The binder covers a broad surface of endoribonuclease YbeY from Coriobacteriales: an exposed strand edge, a neighbouring helix bearing leucine and tryptophan, a histidine-rich patch, and several acidic loops. The starting design is a 64-residue minibinder. Its first helix faces the acidic region with lysines and arginines, its first strand pairs with the target's strand edge, and its second helix lies across mostly hydrophobic side chains.

Target sequence, possibly one domain of the protein: MTVSVDIFCEDGVVAPLAQDEIENLALTVLQDRQVTRDCCISLSFVSDKSIAELNERWRMISAPTDVLSFEMEHPDDPDLLDNEHCELGDIVIAPAYVQAQAQTFGTSFNDEVRLMLVHGVLHLMGYDHMEEDEAHVMQGIEDRLLQQIPTDKTLTTVVLTRHREEGMEGSTHA

Starting binder: MKEKEIIKRIKKELRRIKKARRRAKKKGKAIVYFSDGSTREESDPNAYAEPILFLLNLYLKQYE

Predicted structure:
């Protein structure tokens, strides 16, 4: 199976990782989840202002965030033909916001982006951590994947801290 | 040269919008995932296209 990641960077925003590394990270996630179908991901690196506008439209919160994911298709969808690739959806990352988080957590900027990519791909596949049982499953997958990815260090600690500090959102109703 | 790349991008995004709207009609909902683990369901098929259109507009602004 293959994965292609179509990258867009808003003017004034630089992609923090090379195309090949981004595709390898996505491939690692999809292979770990036993995906056999070819997949496409649309990845956008945008300003804090732009992600805040998008966040406001969907959450009614006028604030930036680190990552947003918008699912489209799933690899196991019965409507996909055998030779049809899967359009997983969009991942939107705000590198400036992530850089500020990395400084706060004492981690590397690139490792935080790697975490955001892993996290975003899992969300596109329909993983949800609103409920405690599902959160534990997703965290376990993330932890295992972080061991496979060449990172600086402390990335596992940042993942756990972020999830615990944000808390569990107990409702799936908007 | 840039015009050719811009047109290619527009065609790609329009094809994705068509797929997203068709899928929303079948599922009857769209799900957005946020970094804090929260989600939002949306029953309007056009909601699937909104993020794609937003990002396409950002792309196009670079070439004004």
């Amino acid at each position: 199976m293959t994965v292609s990641v179509d990258i867009f960077c808003e003017d004034g925003v630089v992609a923090p990782l090379a195309q090949d590394e981004i595709e390898n990270l996505a491939l690692t996630v999809l292979q770990d989840r036993q995906v056999t179908r070819d997949c496409c991901i649309s990845l956008s690196f945008v300003s804090d202002k732009s992600i805040a506008e998008l966040n406001e439209r969907w959450r009614m919160i006028s604030a930036p965030t680190d990552v947003l994911s918008f699912e489209m298709e799933h690899p196991d969808d019965p409507d996909l033909l055998d030779n049809e690739h899967c359009e997983l959806g969009d991942i939107v990352i705000a590198p400036a916001y992530v850089q500020a988080q990395a400084q706060t957590f004492g981690t590397s900027f690139n490792d935080e982006v790697r975490l955001m990519l892993v996290h975003g791909v899992l969300h596109l596949m329909g993983y949800d951590h609103m409920e405690e049982d599902e959160a534990h499953v997703m965290q376990g997958i993330e932890d295992r994947l972080l061991q496979q990815i060449p990172t600086d260090k402390t990335l596992t600690t940042v993942v756990l801290t972020r999830h615990r500090e944000e808390g569990m959102e107990g409702s799936t109703h908007a | 040269m840039k015009e050719k790349e811009i047109i290619k991008r527009i065609k790609k995004e329009l094809r994705r919008i068509k797929k997203a709207r068709r899928r929303a009609k079948k599922k009857g909902k769209a799900i957005v995932y946020f970094s804090d683990g929260s989600t939002r369901e949306e029953s309007d098929p056009n909601a699937y296209a909104e993020p794609i259109l937003f990002l396409l507009n950002l792309y196009l602004k670079q070439y004004e």

All structures here are computed, and variants are judged by prediction, not by measured affinity. Each variant applies one or two binder mutations to the running best, initially the starting design.

K27R, in the first helix, scores level with the starting design and is not kept. Either side chain forms a salt bridge with target E71. Arginine adds a hydrogen bond to the backbone of target M72, but binder R23 stops packing against that methionine, so the changes may cancel.

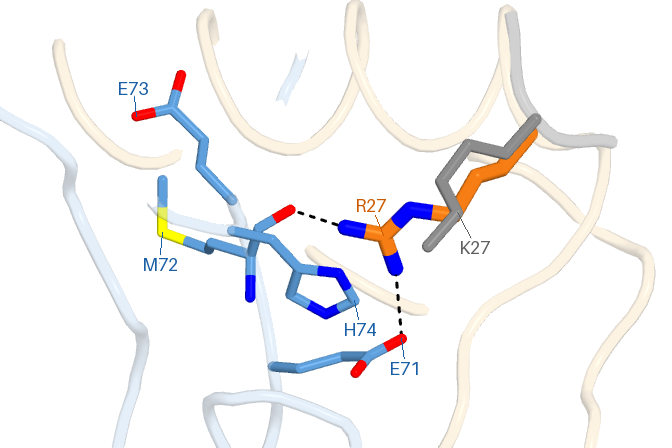
K27R beside target E71, M72 and E73, with the old side chain gray, the new one orange and target residues blue. Dashes in these pictures mark polar contacts in a single prediction; the text counts only contacts that most of the models share.

E13K with G37A is predicted to weaken binding. In the first helix, lysine removes a like-charge pairing with target D6 but only grazes target S42. In the loop after the first strand, alanine rests against target H129, where glycine made a backbone hydrogen bond. Either mutation could be responsible.

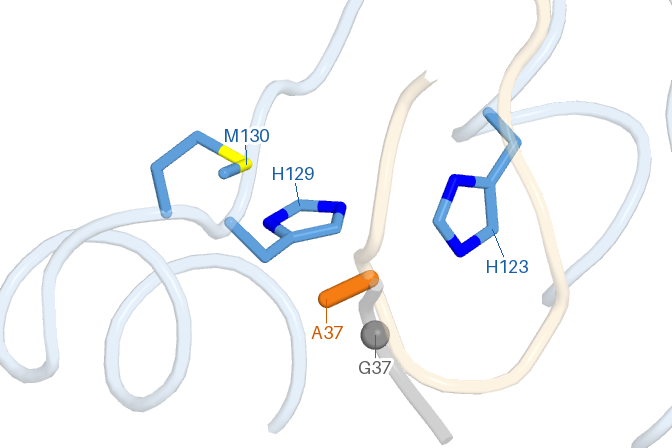
G37A with target H123, H129 and M130.

R9I comes out behind in the prediction. The first-helix arginine forms a salt bridge with target D6, whereas isoleucine finds no lasting partner. Losing that charge pair is the likely cost.

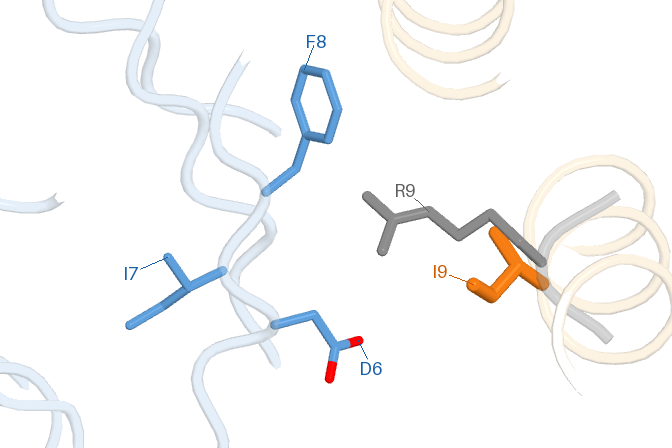
R9I near target D6, I7 and F8.

L58S, in the second helix, is computed to be unfavorable. Leucine lies against target F8, E10 and S50; serine still touches F8 and hydrogen-bonds to E10, but no longer reaches S50. A small polar group probably covers this patch less well, though the distant salt bridge from binder R9 to target D6 also disappears.

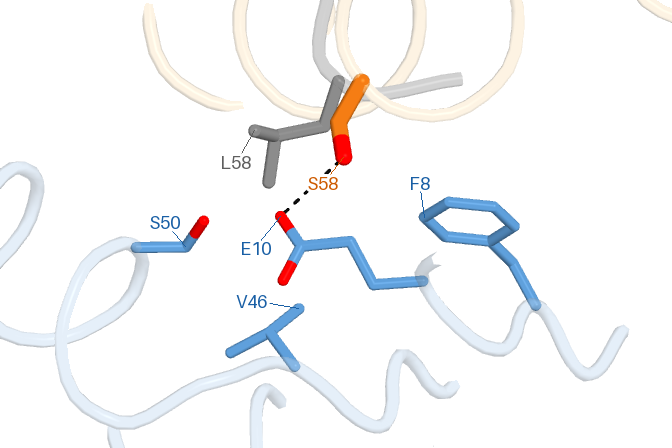
L58S among target F8, E10, V46 and S50.

K19R with R23A is predicted to strengthen binding, and this first-helix variant becomes the running best. Arginine 19 keeps the lysine's salt bridges to target E73 and E84 and adds hydrogen bonds to target H85, as its branched, donor-rich tip allows. Alanine 23 still touches target E73 but gives up the salt bridge to D77 and the hydrogen bond to M72. Nearby, binder I31 and Y33 gain hydrogen bonds to target E71, extending the strand pairing through the I31 backbone. The gain belongs to the two mutations together.

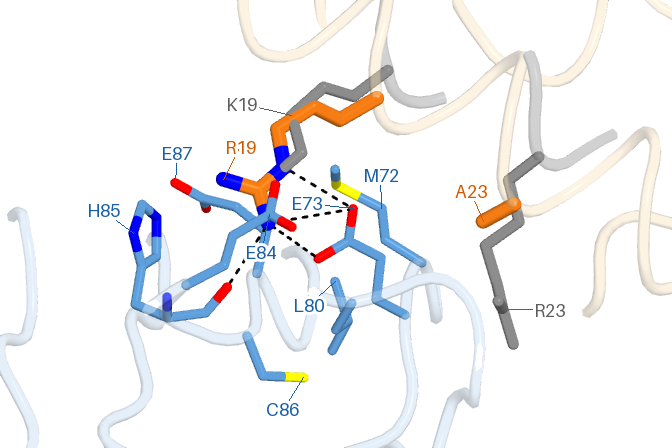
K19R and R23A with target M72, E73, E84, H85 and E87.

Y33F scores below the new running best. The first-strand tyrosine pairs its backbone with target S69, hydrogen-bonds to E71 and sits against the target's H123 and D128. With phenylalanine, the binder is modelled in another position and this residue has no stable contact. Since only the hydroxyl is removed, it may help hold the strand in place.

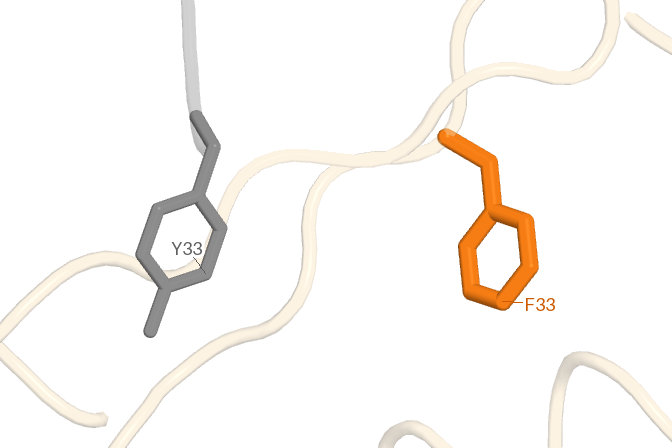
Y33F, with the old binder laid onto the new pose and no target residue near enough to draw.

E50N, in the second helix, comes out far behind in the prediction. Glutamate only brushes target R57 and W58 in the running best, and asparagine only brushes target L54 in a changed binding arrangement. Such faint contacts do not explain so large a loss.

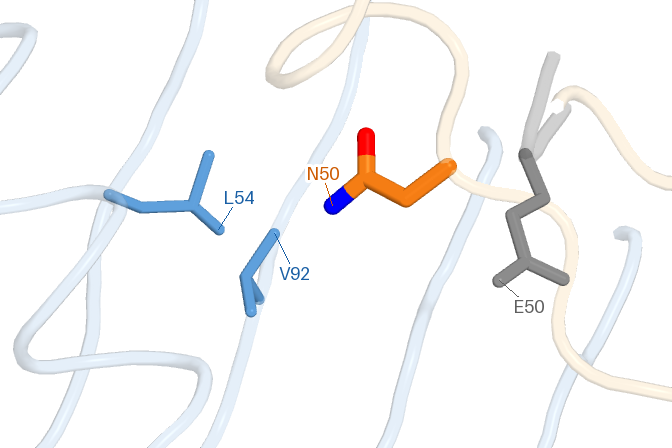
E50N near target L54 and V92, with the old binder laid onto the new pose.

E50W leaves predicted binding about unchanged and is not carried forward. Tryptophan makes fuller contact than glutamate, leaning on target L54 and R57, while binder L58 loses touch with target S50. A negative charge thus seems dispensable here, and its removal is unlikely to explain the asparagine result.

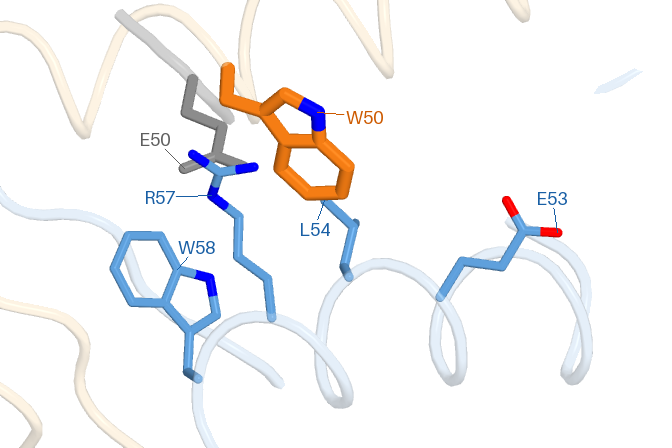
E50W beside target E53, L54, R57 and W58.

F34M is computed to be neutral, so phenylalanine stays. Methionine preserves this loop position's packing against target R59 and L68 but not W58, and the backbone of binder G37 regains its hydrogen bond to target H129. A flexible hydrophobic side chain can apparently stand in for the ring.

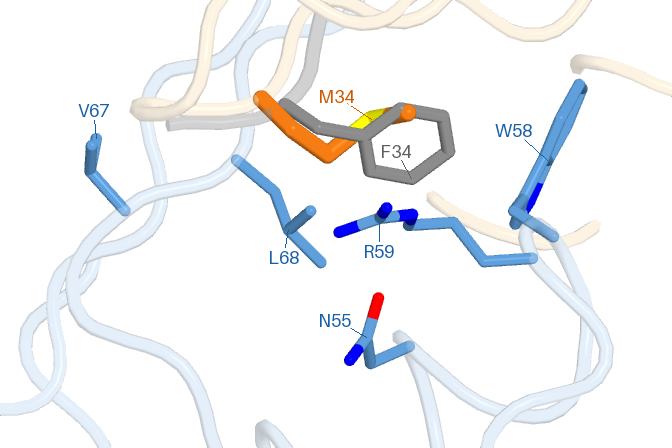
F34M with target W58, R59 and L68.

S35Y with D36W is predicted to weaken binding greatly. In the running best, the serine hydrogen-bonds to target T65 and D66, and the aspartate forms a salt bridge with target R59. The variant cannot be placed reliably, so its contacts are unknown. Bulky rings plausibly fit poorly where short polar groups sat, but their separate effects are untested.

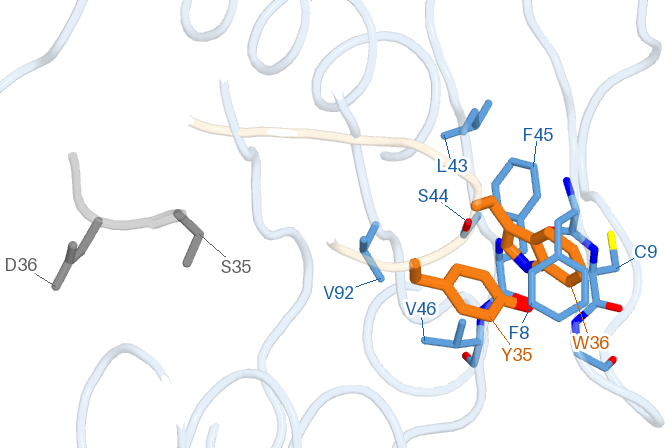
S35Y and D36W laid onto the earlier design's pose, with target residues including F8, E10, S44 and V92.

A23V with A30L ties with the running best in the prediction, and neither is retained. Valine adds target M72 to the existing E73 contact, and leucine, on the first strand, settles against target W58, which alanine scarcely reached. Losses elsewhere, including binder A47's contact with that tryptophan, may offset the extra packing.

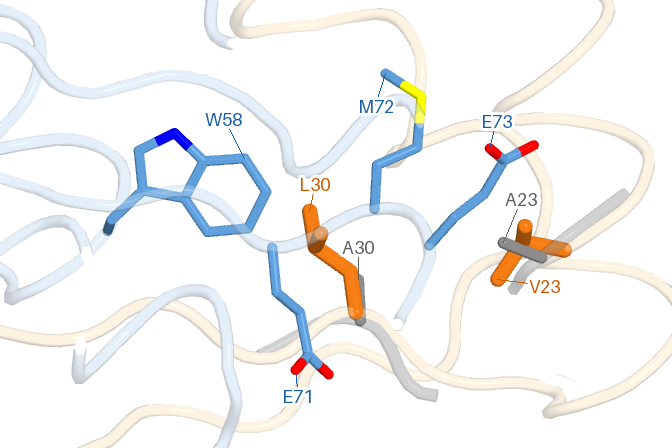
A23V and A30L with target W58, E71, M72 and E73.

Y33F with F34W scores far below the running best. The binder shifts, and neither new ring holds on to the target: gone are the tyrosine's bonds to target S69 and E71 and the phenylalanine's packing against target W58, R59 and L68. Y33F is unfavorable alone, and the larger drop suggests that tryptophan adds to the problem.

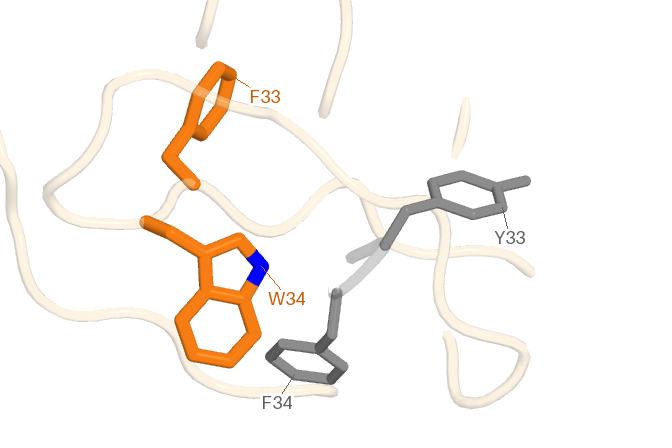
Y33F and F34W, with the old binder laid onto the new pose and no target residue within drawing range.

S38P is computed to be favorable and joins the running best. The loop trades serine's hydrogen bond to target R59 for proline's packing against target M130, and binder T39 gains a hydrogen bond to target D128. Proline restricts the backbone, which may hold the loop in a shape suited to this surface.

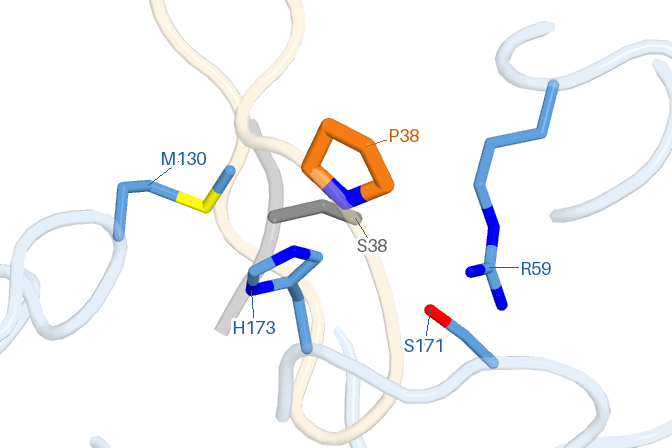
S38P with target R59, M130, S171 and H173.

F54Y makes no clear difference to predicted binding and is left out. Both rings reach from the second helix to target S50, E53 and L54. Tyrosine adds hydrogen bonds to target E53 and the S50 backbone but loses contact with R57. The new bonds may do little more than replace bonds to water.

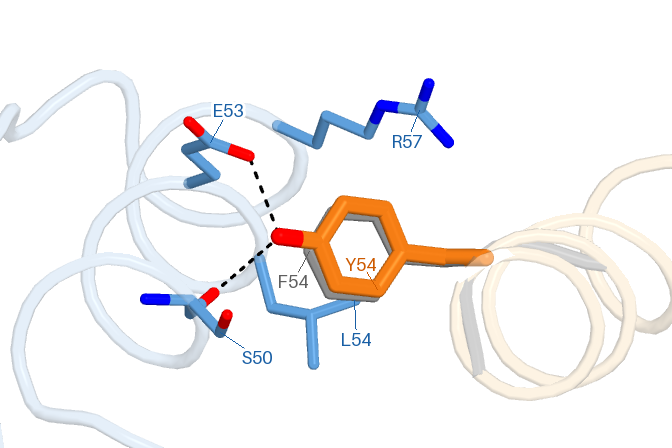
F54Y beside target S50, E53, L54 and R57.

Y33V with R40F is computed to be strongly unfavorable. The mutations remove the tyrosine ring that lies against target E71, H123 and D128, and the second-strand arginine that hydrogen-bonds to the backbone of target W58. No dependable binding arrangement emerges. The result fits a need for tyrosine at binder position 33, although R40F may contribute.

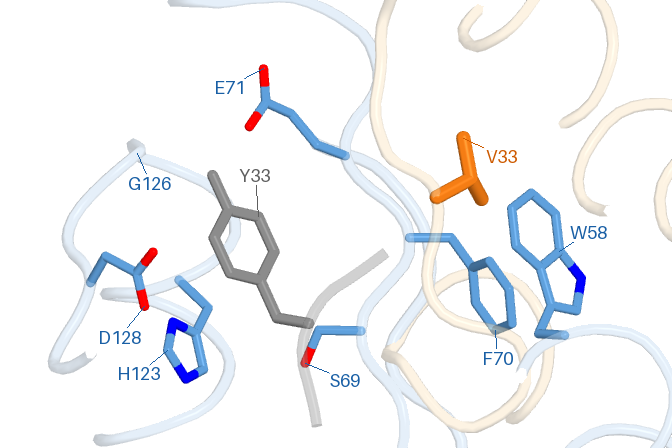
Y33V laid onto the earlier design's pose, with target S69, E71, H123 and D128.

P51V comes out ahead in the prediction and is carried forward. Proline touches only target F70 in the running best, while valine reaches target L54, W58 and F70. Binder Y48 also gains packing and a hydrogen bond with target F70. Valine probably fills this hydrophobic patch better, and restoring a backbone NH may also steady the second helix.

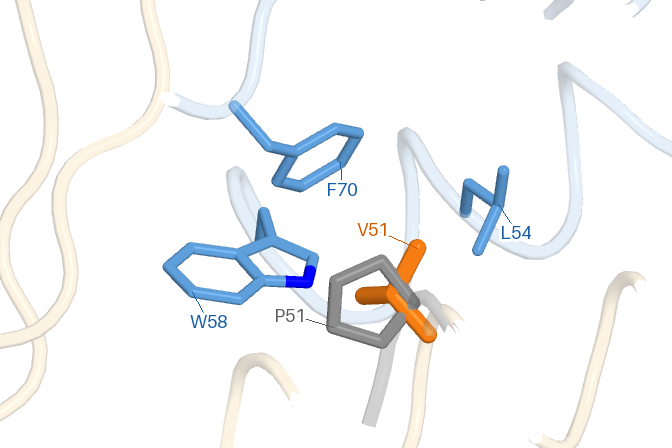
P51V among target L54, W58 and F70.

A23R, a return to the starting residue, scores on a par with the running best, which keeps alanine. Packing against target M72 gives way to a salt bridge with target E73, while binder K26 loses its bridge to target D77. This hints that K19R mattered more in the earlier pair, though the binder has since changed elsewhere.

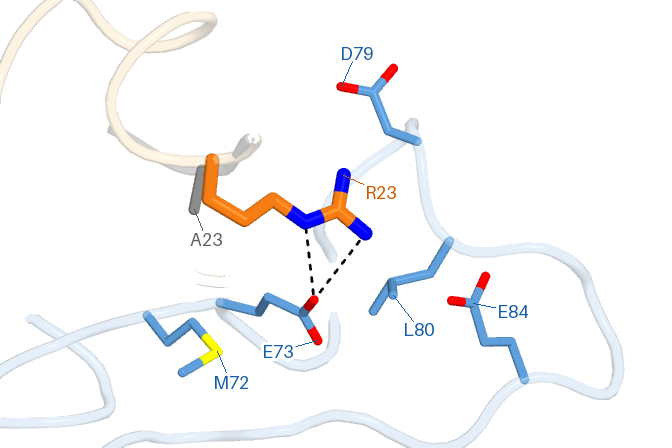
A23R with target M72, E73, D79 and E84.

Y33L with Y48F is predicted to weaken binding sharply. Leucine lacks the ring and hydroxyl that binder Y33 presents to target E71. In the second helix, Y48 hydrogen-bonds to target D90 and the F70 backbone, and phenylalanine has no hydroxyl to offer. The variant's placement is too uncertain to give contacts, and the loss cannot be divided between the mutations.

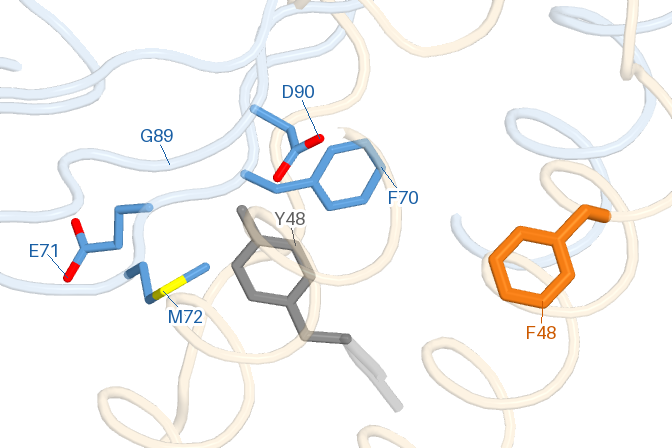
Y48F laid onto the earlier design's pose, with target F70, E71, M72 and D90.

A30N with Y48K scores below the running best. Position 30 stays marginal, skimming target E71 instead of W58. Lysine forms a salt bridge with target D90 and hydrogen bonds to the F70 and E71 backbones, but lacks tyrosine's packing against target E71 and M72. Binder Y33 also loses its hydrogen bond to target E71. Charge may be a poor substitute for the ring, though asparagine could share the blame.

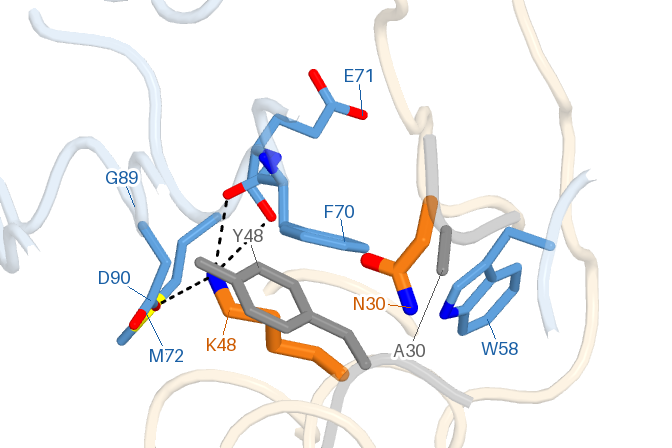
Y48K and A30N with target W58, F70, E71, M72 and D90.

The best design overall carries K19R, R23A, S38P and P51V. It comes out far ahead of the start in the prediction, and its interface is modelled with confidence.

Final binder: MKEKEIIKRIKKELRRIKRARRAAKKKGKAIVYFSDGPTREESDPNAYAEVILFLLNLYLKQYE

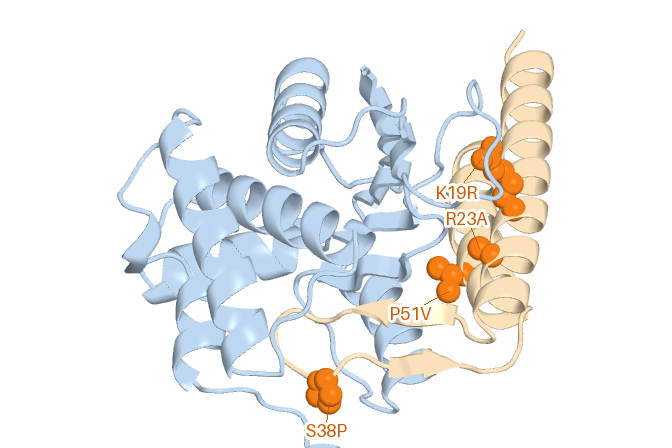
The final complex, with the target pale blue, the binder pale orange and side chains that differ from the start as orange spheres.

The predictions favor a binder whose I31 and Y33 pair backbone to backbone with target E71 and S69. Tyrosine is preferred at 33: every variant replacing it falls behind, including phenylalanine alone. Along the first helix, they favor positive side chains facing acidic ones, notably binder R9 opposite target D6 and R19, introduced with A23, opposite target E73 and E84. In the second helix, they favor hydrophobic cover, with valine at 51 against target L54, W58 and F70, and leucine at 58 against target F8. Proline suits loop position 38. Short polar residues at 35 and 36 and tyrosine at 48 also look worth keeping, though that evidence comes only from paired mutations.

Binder positions 23, 27, 34, 50 and 54 each tolerate an alternative, but added contacts there bring no clear computed gain. The changes to avoid, by these predictions, are replacing Y33, trading away the charge at 9, shrinking L58 to serine, placing asparagine at 50, and putting bulky aromatics at 35 and 36 together.